# Fitting a helical minibinder to ribosomal protein uL23

An arginine sits on a strand of the target beside a proline, putting a positive charge right next to a nonpolar ring. Nearby lie aromatic side chains and a helix bearing glutamates. This mixed surface belongs to uL23, a protein of the bacterial large ribosomal subunit.

Target sequence: MKDPRDIIKRPVITEETSELMANKRYVFEVDLRANKTEIKSAIEQIFKVKVTNVNTSRMPAKPKRYGRHSGYTSEWKKAFVTLSADSKELEFFESV

The binder has 82 residues and meets this surface mainly through two helices.

Starting sequence: DEYYLYYFDLREDLRDLRRLARIYERRRRRMSPRERRRKIRQMRSEVRLLKAMAKRFLDPEDAERFNRELDEIYRKLKRVLR

Backbone model:
Amino acid sequence: MKDPRDIIKRPVITEETSELMANKRYVFEVDLRANKTEIKSAIEQIFKVKVTNVNTSRMPAKPKRYGRHSGYTSEWKKAFVTLSADSKELEFFESV
Amino acid sequence: DEYYLYYFDLREDLRDLRRLARIYERRRRRMSPRERRRKIRQMRSEVRLLKAMAKRFLDPEDAERFNRELDEIYRKLKRVLR
Repeated sequence: MKDPRDIIKRPVITEETSELMANKRYVFEVDLRANKTEIKSAIEQIFKVKVTNVNTSRMPAKPKRYGRHSGYTSEWKKAFVTLSADSKELEFFESV
Repeated sequence: DEYYLYYFDLREDLRDLRRLARIYERRRRRMSPRERRRKIRQMRSEVRLLKAMAKRFLDPEDAERFNRELDEIYRKLKRVLR
């Protein structure tokens, strides 16, 4: 099994995904080959939370990036992760 | 090296967060006080999420620097939307 850091690449940060956080739903960009079980396990390990549901969606390649490291990458996978109602939002690190 | 990739991914996330904050700031006049408080809470949640990622993936010095940038974004948004 892959290291959780190789499975969970980055959060998806948009207006839409920010709205989902109120309902304990989070959206991440994940490794294209990762399955729901691997994604659930990775999130639980990284953030010390309990995941009740994972849905995935395959997304078309991103059309840009320039200058830096080229990333025209191919398809990517989006994961919608729902935390349990008992999970304490954002209690996995010290307060701000 | 893999560290470099993690570092640059987090820099992109920071840029995305700044973009989101600017959107909320520009829409301030069209928001009710309740909506403003909700956007402040959402930004706080995003900041906490990125701090957790930085703590797990970056060296302490780099993580502290990212955390300071994250705090600046949050404080400014709070001040503007209050």

All structures here are computed, and each verdict on binding is a prediction drawn from a modelled interface rather than a measurement. Each candidate is made from the baseline, the best design so far, and compared with it. Residues belong to the binder unless marked as the target's.

## Along the second helix

How does a candidate with Arg38→Tyr and Gln42→Tyr stack up against the baseline? Its predicted binding falls far behind. In the starting design, Arg38 forms a salt bridge with target Glu19, while Gln42 grazes target Ser18, Glu19 and Met21. With both tyrosines, the binder cannot be placed reliably. The rings may crowd the target helix, but neither can be blamed alone, and both are dropped.

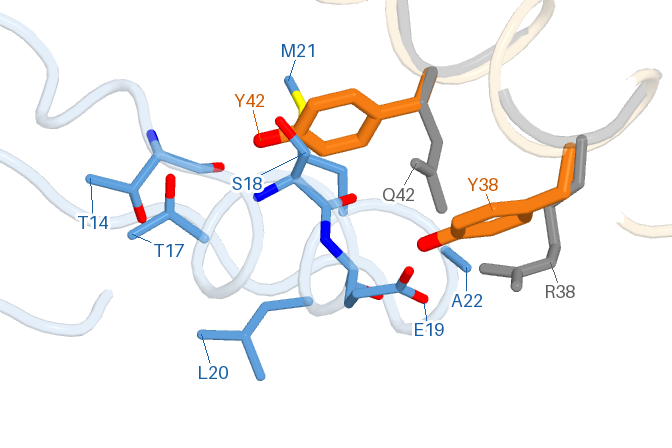
Arg38→Tyr and Gln42→Tyr are laid onto the earlier pose near target Ser18, Glu19 and Met21, with old side chains gray, new ones orange and target residues blue. Dashes in these pictures mark polar contacts in a single prediction; a bond that most other predictions lack is treated as absent in the text.

Would you keep Lys39→Gly or drop it? Drop it, since predicted binding suffers badly. Lys39 also pairs with target Glu19, and the glycine candidate has no dependable pose. Glycine removes the charge but also makes the backbone more flexible, so a weakened helix is a plausible cause.

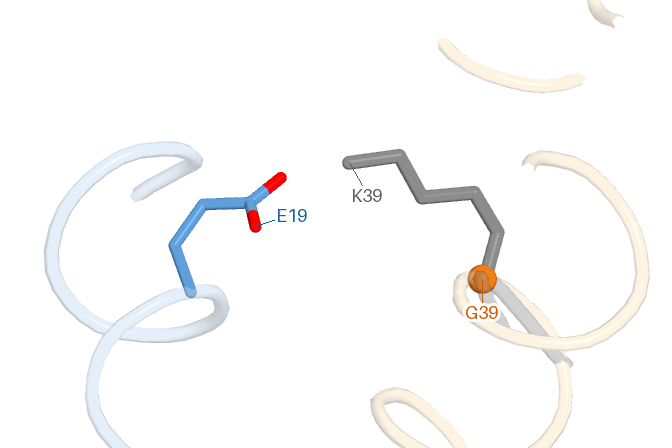
Lys39→Gly is overlaid on the earlier pose beside target Glu19.

Does Arg56→Leu hurt binding? No, it is predicted to help. Arg56 rests against target Ile46 and hydrogen-bonds to the backbone of target Gln45, but its positive charge lies close to target Lys48. Leucine packs against target Ile46 and Arg5 with no charge to repel. That relief may outweigh losing the hydrogen bond, along with the packing of Asp13 on target Pro11 and Met53 on target Phe47. Leu56 joins the baseline.

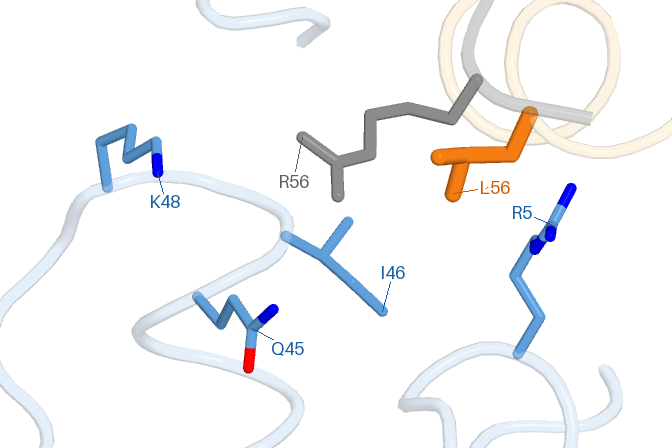
Arg56→Leu is shown with target Arg5, Gln45, Ile46 and Lys48.

## The first helix, its leading loop and the neighboring helix

Should you worry that Glu12→Asp might wreck binding? No, predicted binding seems unaffected. Glu12, in the first helix, only brushes target Arg10. The shorter aspartate forms a salt bridge with target Lys64, and Asp9 gains a backbone hydrogen bond to target Arg10. These contacts bring no evident benefit, so the baseline stands.

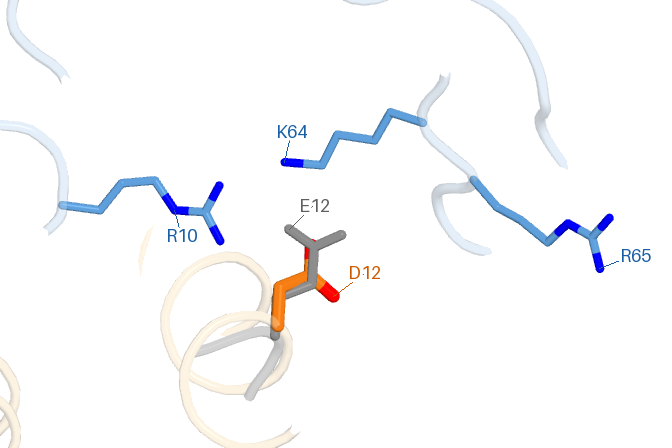
Glu12→Asp is shown with target Arg10, Lys64 and Arg65.

How does binding shift, if at all, with Asp9→Glu? The prediction hardly moves. The longer side chain turns this loop residue's faint contact with target Arg10 into a salt bridge. Pairing charges costs them some hydration and freedom, which may cancel the gain. Asp9 stays.

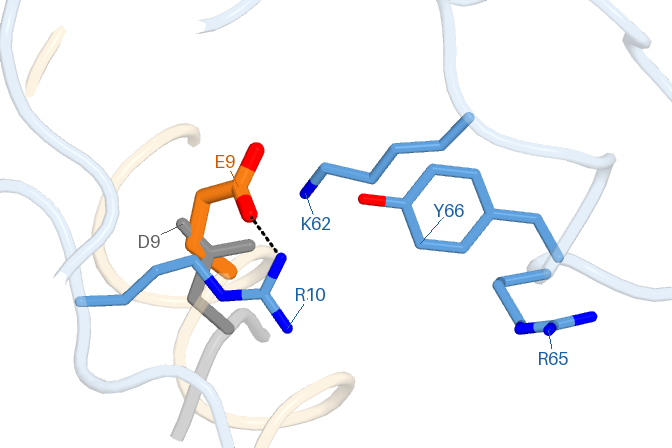
Asp9→Glu appears with target Arg10, Lys62, Arg65 and Tyr66.

Where does a candidate with Phe8→Trp and Lys39→Phe stand against the baseline? It is far behind in predicted binding and is discarded. Phe8, in the loop, has no lasting target contact, whereas Lys39 pairs with target Glu19. Phenylalanine cannot make that salt bridge, but with two substitutions and no trustworthy pose, the cause remains open.

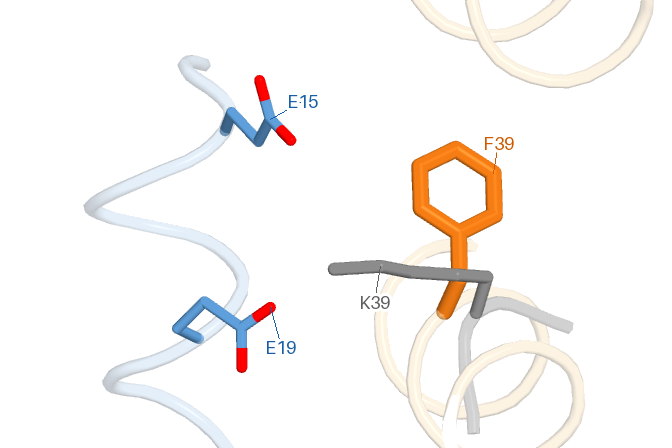
Lys39→Phe is laid onto the earlier pose near target Glu15 and Glu19.

Is Tyr24→Met one to keep or to drop? Drop it, because modelled binding suffers. Tyr24, in the first helix, lightly touches target Glu15 and Ser18, while methionine makes no consistent contact. Met53 regains target Phe47, but Glu46 loses its hydrogen bond to target Ser18. The ring may help position the residues around it.

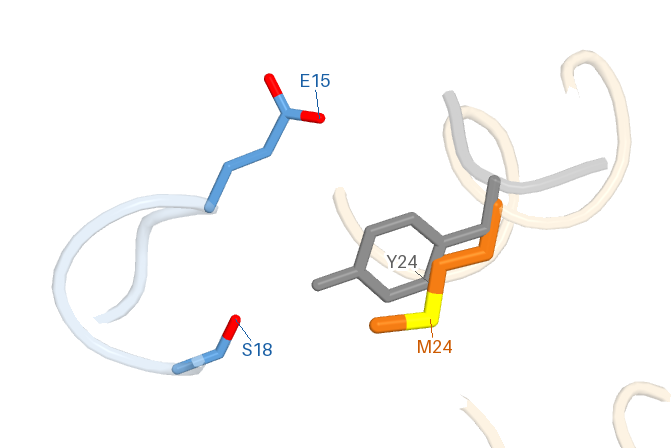
Tyr24→Met is shown beside target Glu15 and Ser18.

Do Tyr4→Asp and Gln42→Tyr together hurt binding? Yes, predicted binding falls sharply, and the baseline stands. Tyr4, in the loop, has no stable contact, but Gln42 in this baseline hydrogen-bonds to target Glu19. No reliable pose emerges for the candidate. Both candidates containing Tyr42 fare badly, which suggests a poor fit for the ring, although it is never tested alone.

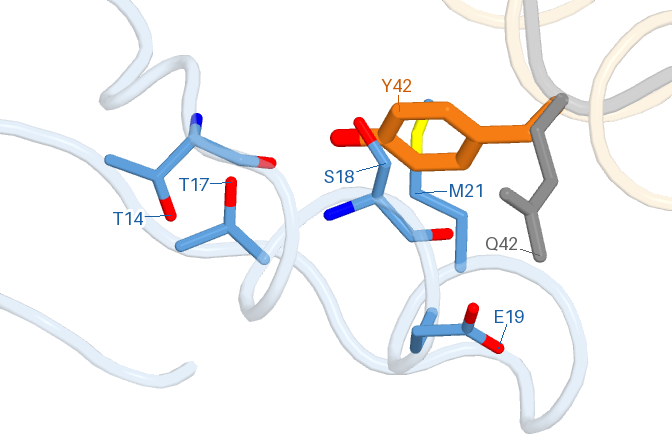
Gln42→Tyr is overlaid on the earlier pose near target Ser18, Glu19 and Met21.

Is there reason to fear for binding with Glu12→Ser and Asp13→Leu? No, the pair is expected to enhance it. Ser12 hydrogen-bonds to target Arg10, which Glu12 only skims. Leu13 gives up aspartate's salt bridge to that arginine but still packs against it and also reaches target Pro11. Meanwhile, Leu49 picks up target Met21, and Met53 recovers target Phe47. Leucine plausibly suits the proline ring and the arginine's hydrocarbon stem, though neither substitution can take sole credit. Both enter the baseline.

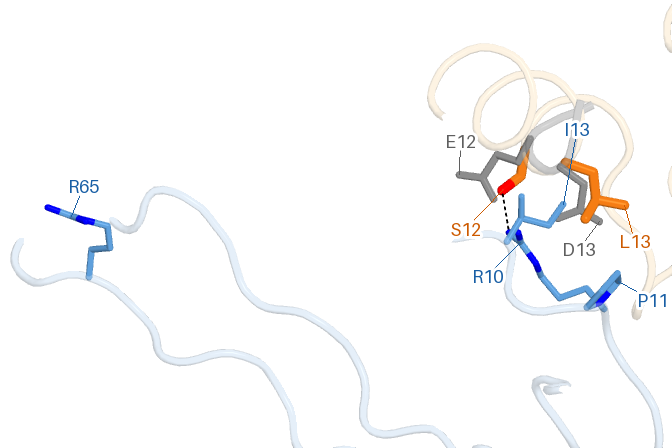
Glu12→Ser and Asp13→Leu are shown with target Arg10, Pro11 and Ile13.

## The target's acidic helix and the binder's loop

Which way, if any, does Arg38→Trp move binding? Predicted binding stays about level. The salt bridge to target Glu19 gives way to packing against target Ala22, and Ser12 loses its hydrogen bond to target Arg10. The bridge thus appears replaceable, but with nothing gained, Arg38 stays.

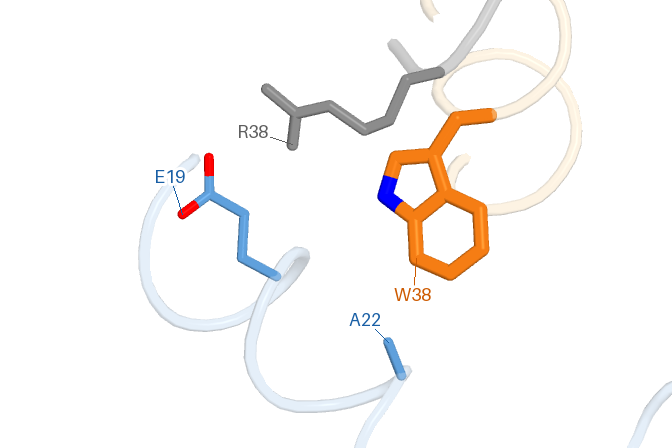
Arg38→Trp appears beside target Glu19 and Ala22.

How does a candidate with Ile23→Leu and Arg38→Lys compare with the baseline? It is roughly level in predicted binding. Leu23 settles against target Glu15, which isoleucine scarcely reaches, while Lys38 lets go of target Glu19. Lys39 gains a salt bridge to target Glu15, and Gln42 packs against target Glu19. These exchanges may balance, and neither substitution is retained.

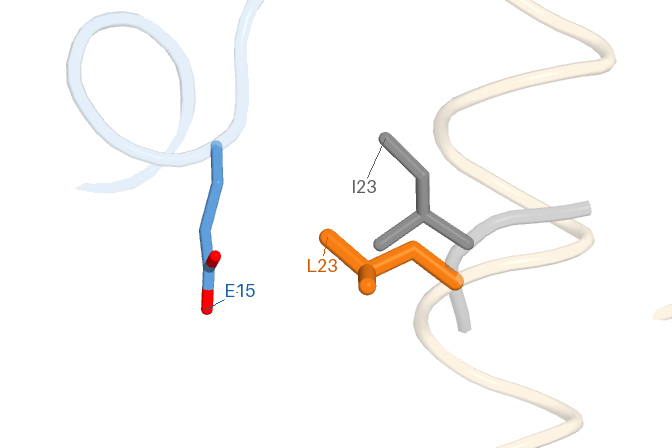
Ile23→Leu is shown beside target Glu15.

Would you take Phe8→Gly or leave it? Either would do, as computed binding barely shifts. Phe8 makes only glancing contact with target Lys9 in this baseline, and glycine makes none that lasts. The ring seems to contribute little, though it remains in the baseline.

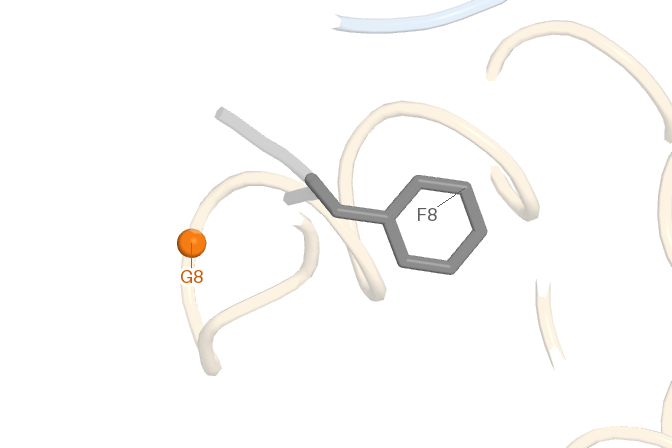
Phe8→Gly is shown with the old binder laid onto the new pose and no target residue close enough to draw.

Does Lys39→Tyr harm binding? No, the prediction is essentially unchanged. Tyrosine loses the salt bridge to target Glu19 and just grazes target Glu15. Gln42 trades its hydrogen bond to target Glu19 for packing, and Glu46 gains packing against target Ser18. Lys39 stays, but its charge looks dispensable here. This fits the idea that glycine weakens the helix, although that candidate comes from a different baseline.

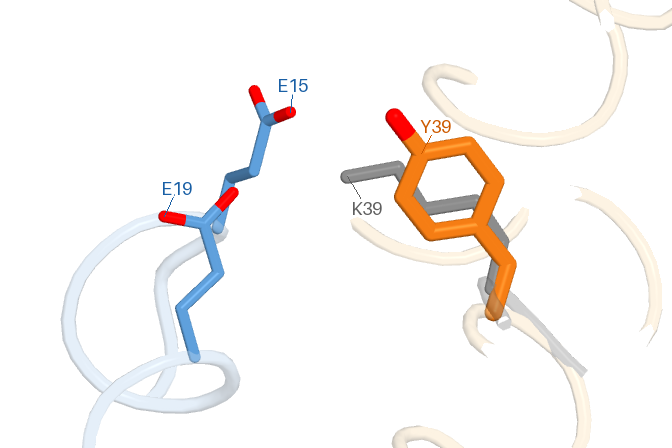
Lys39→Tyr appears with target Glu15 and Glu19.

Should Glu46→Leu make you nervous about binding? No, it seems to leave predicted binding alone. Leucine gives up the hydrogen bond to target Ser18, keeps contact with target Met21 and adds target Ile13. Leu17 also reaches target Ile13, and Tyr24 hydrogen-bonds to target Ser18. However, Gln42 loses its packing on target Ser18 and its hydrogen bond to target Glu19, while Ser45 leaves target Met21. Gains and losses apparently cancel, and Glu46 remains.

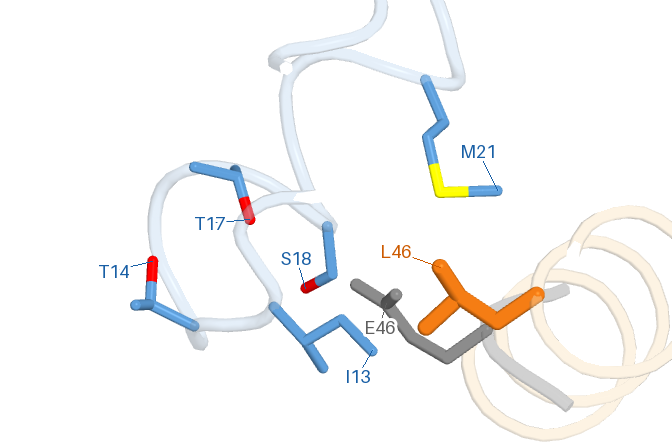
Glu46→Leu is shown among target Ile13, Ser18 and Met21.

## The edges of the nonpolar patch

Can you tell how binding shifts, if at all, with Phe57→Tyr? It is predicted to shift upward. Phe57, in the second helix, lies against target Arg5. Tyrosine preserves that packing and adds a hydrogen bond to the backbone of target Ile8. The likely advantage is a hydroxyl that finds a partner without sacrificing the ring's contact. Tyr57 joins the baseline.

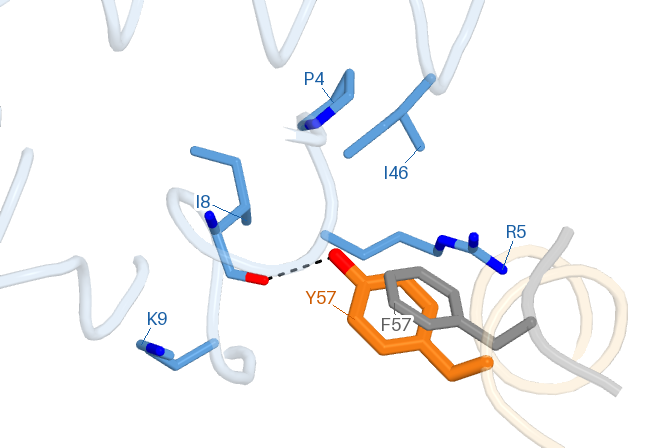
Phe57→Tyr is shown with target Pro4, Arg5, Ile8, Lys9 and Ile46.

How do Glu2→Tyr and Arg44→Met together measure up to the baseline? Predicted binding is roughly level. Neither position 2 in the loop nor position 44 in the second helix holds a steady target contact, before or after. Elsewhere, Arg48 exchanges a salt bridge with target Glu94 for packing on target Phe93, and Lys51 reaches target Val96. Neither substitution is kept.

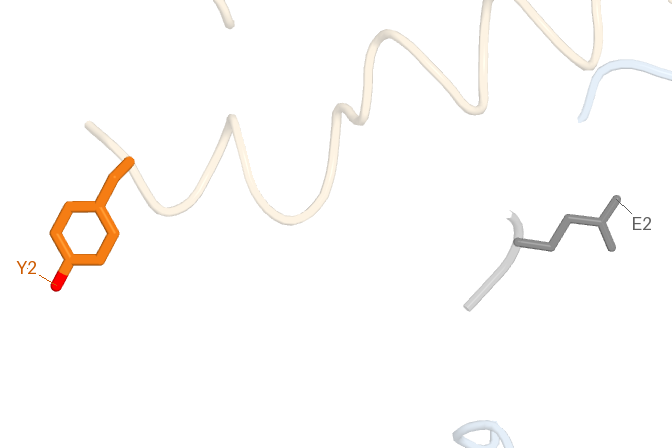
Glu2→Tyr is shown with the old binder laid onto the new pose and no target residue near enough to draw.

## The whole interface

The best design carries Glu12→Ser, Asp13→Leu, Arg56→Leu and Phe57→Tyr. Its predicted binding is far better than the starting design's, and its interface is modelled with confidence.

Final sequence: DEYYLYYFDLRSLLRDLRRLARIYERRRRRMSPRERRRKIRQMRSEVRLLKAMAKLYLDPEDAERFNRELDEIYRKLKRVLR

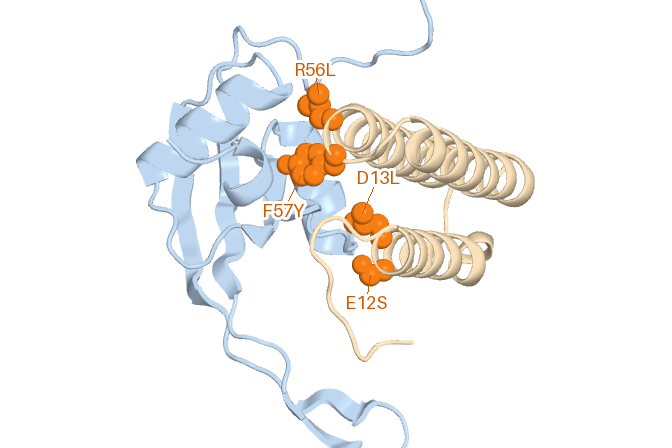
The final complex shows the target in pale blue and the binder in pale orange, with side chains that differ from the start as orange spheres.

The predictions favor a nonpolar center, with Leu13, Leu49, Leu50 and Met53 gathered around target Pro11, and Leu49 and Met53 also covering target Phe28 and Phe47. Positions 49, 50 and 53 are never varied, so their importance is inferred from contacts. At target Arg10, the favored combination is a small polar residue at 12 with leucine at 13, while Asp16 supplies a salt bridge. Position 56 does better with an uncharged, aliphatic side chain against target Ile46, and position 57 with an aromatic ring that can hydrogen-bond to the backbone of target Ile8.

Along the target's acidic helix, Arg27, Arg38 and Lys39 provide complementary charge, though the bridge from either 38 or 39 can be replaced without predicted loss. The predictions favor keeping Tyr24 and Gln42, and avoiding glycine at 39, arginine at 56 near target Lys48, the pairing of Trp8 with Phe39, and probably tyrosine at 42. Extra salt bridges from positions 9 and 12 bring no computed gain.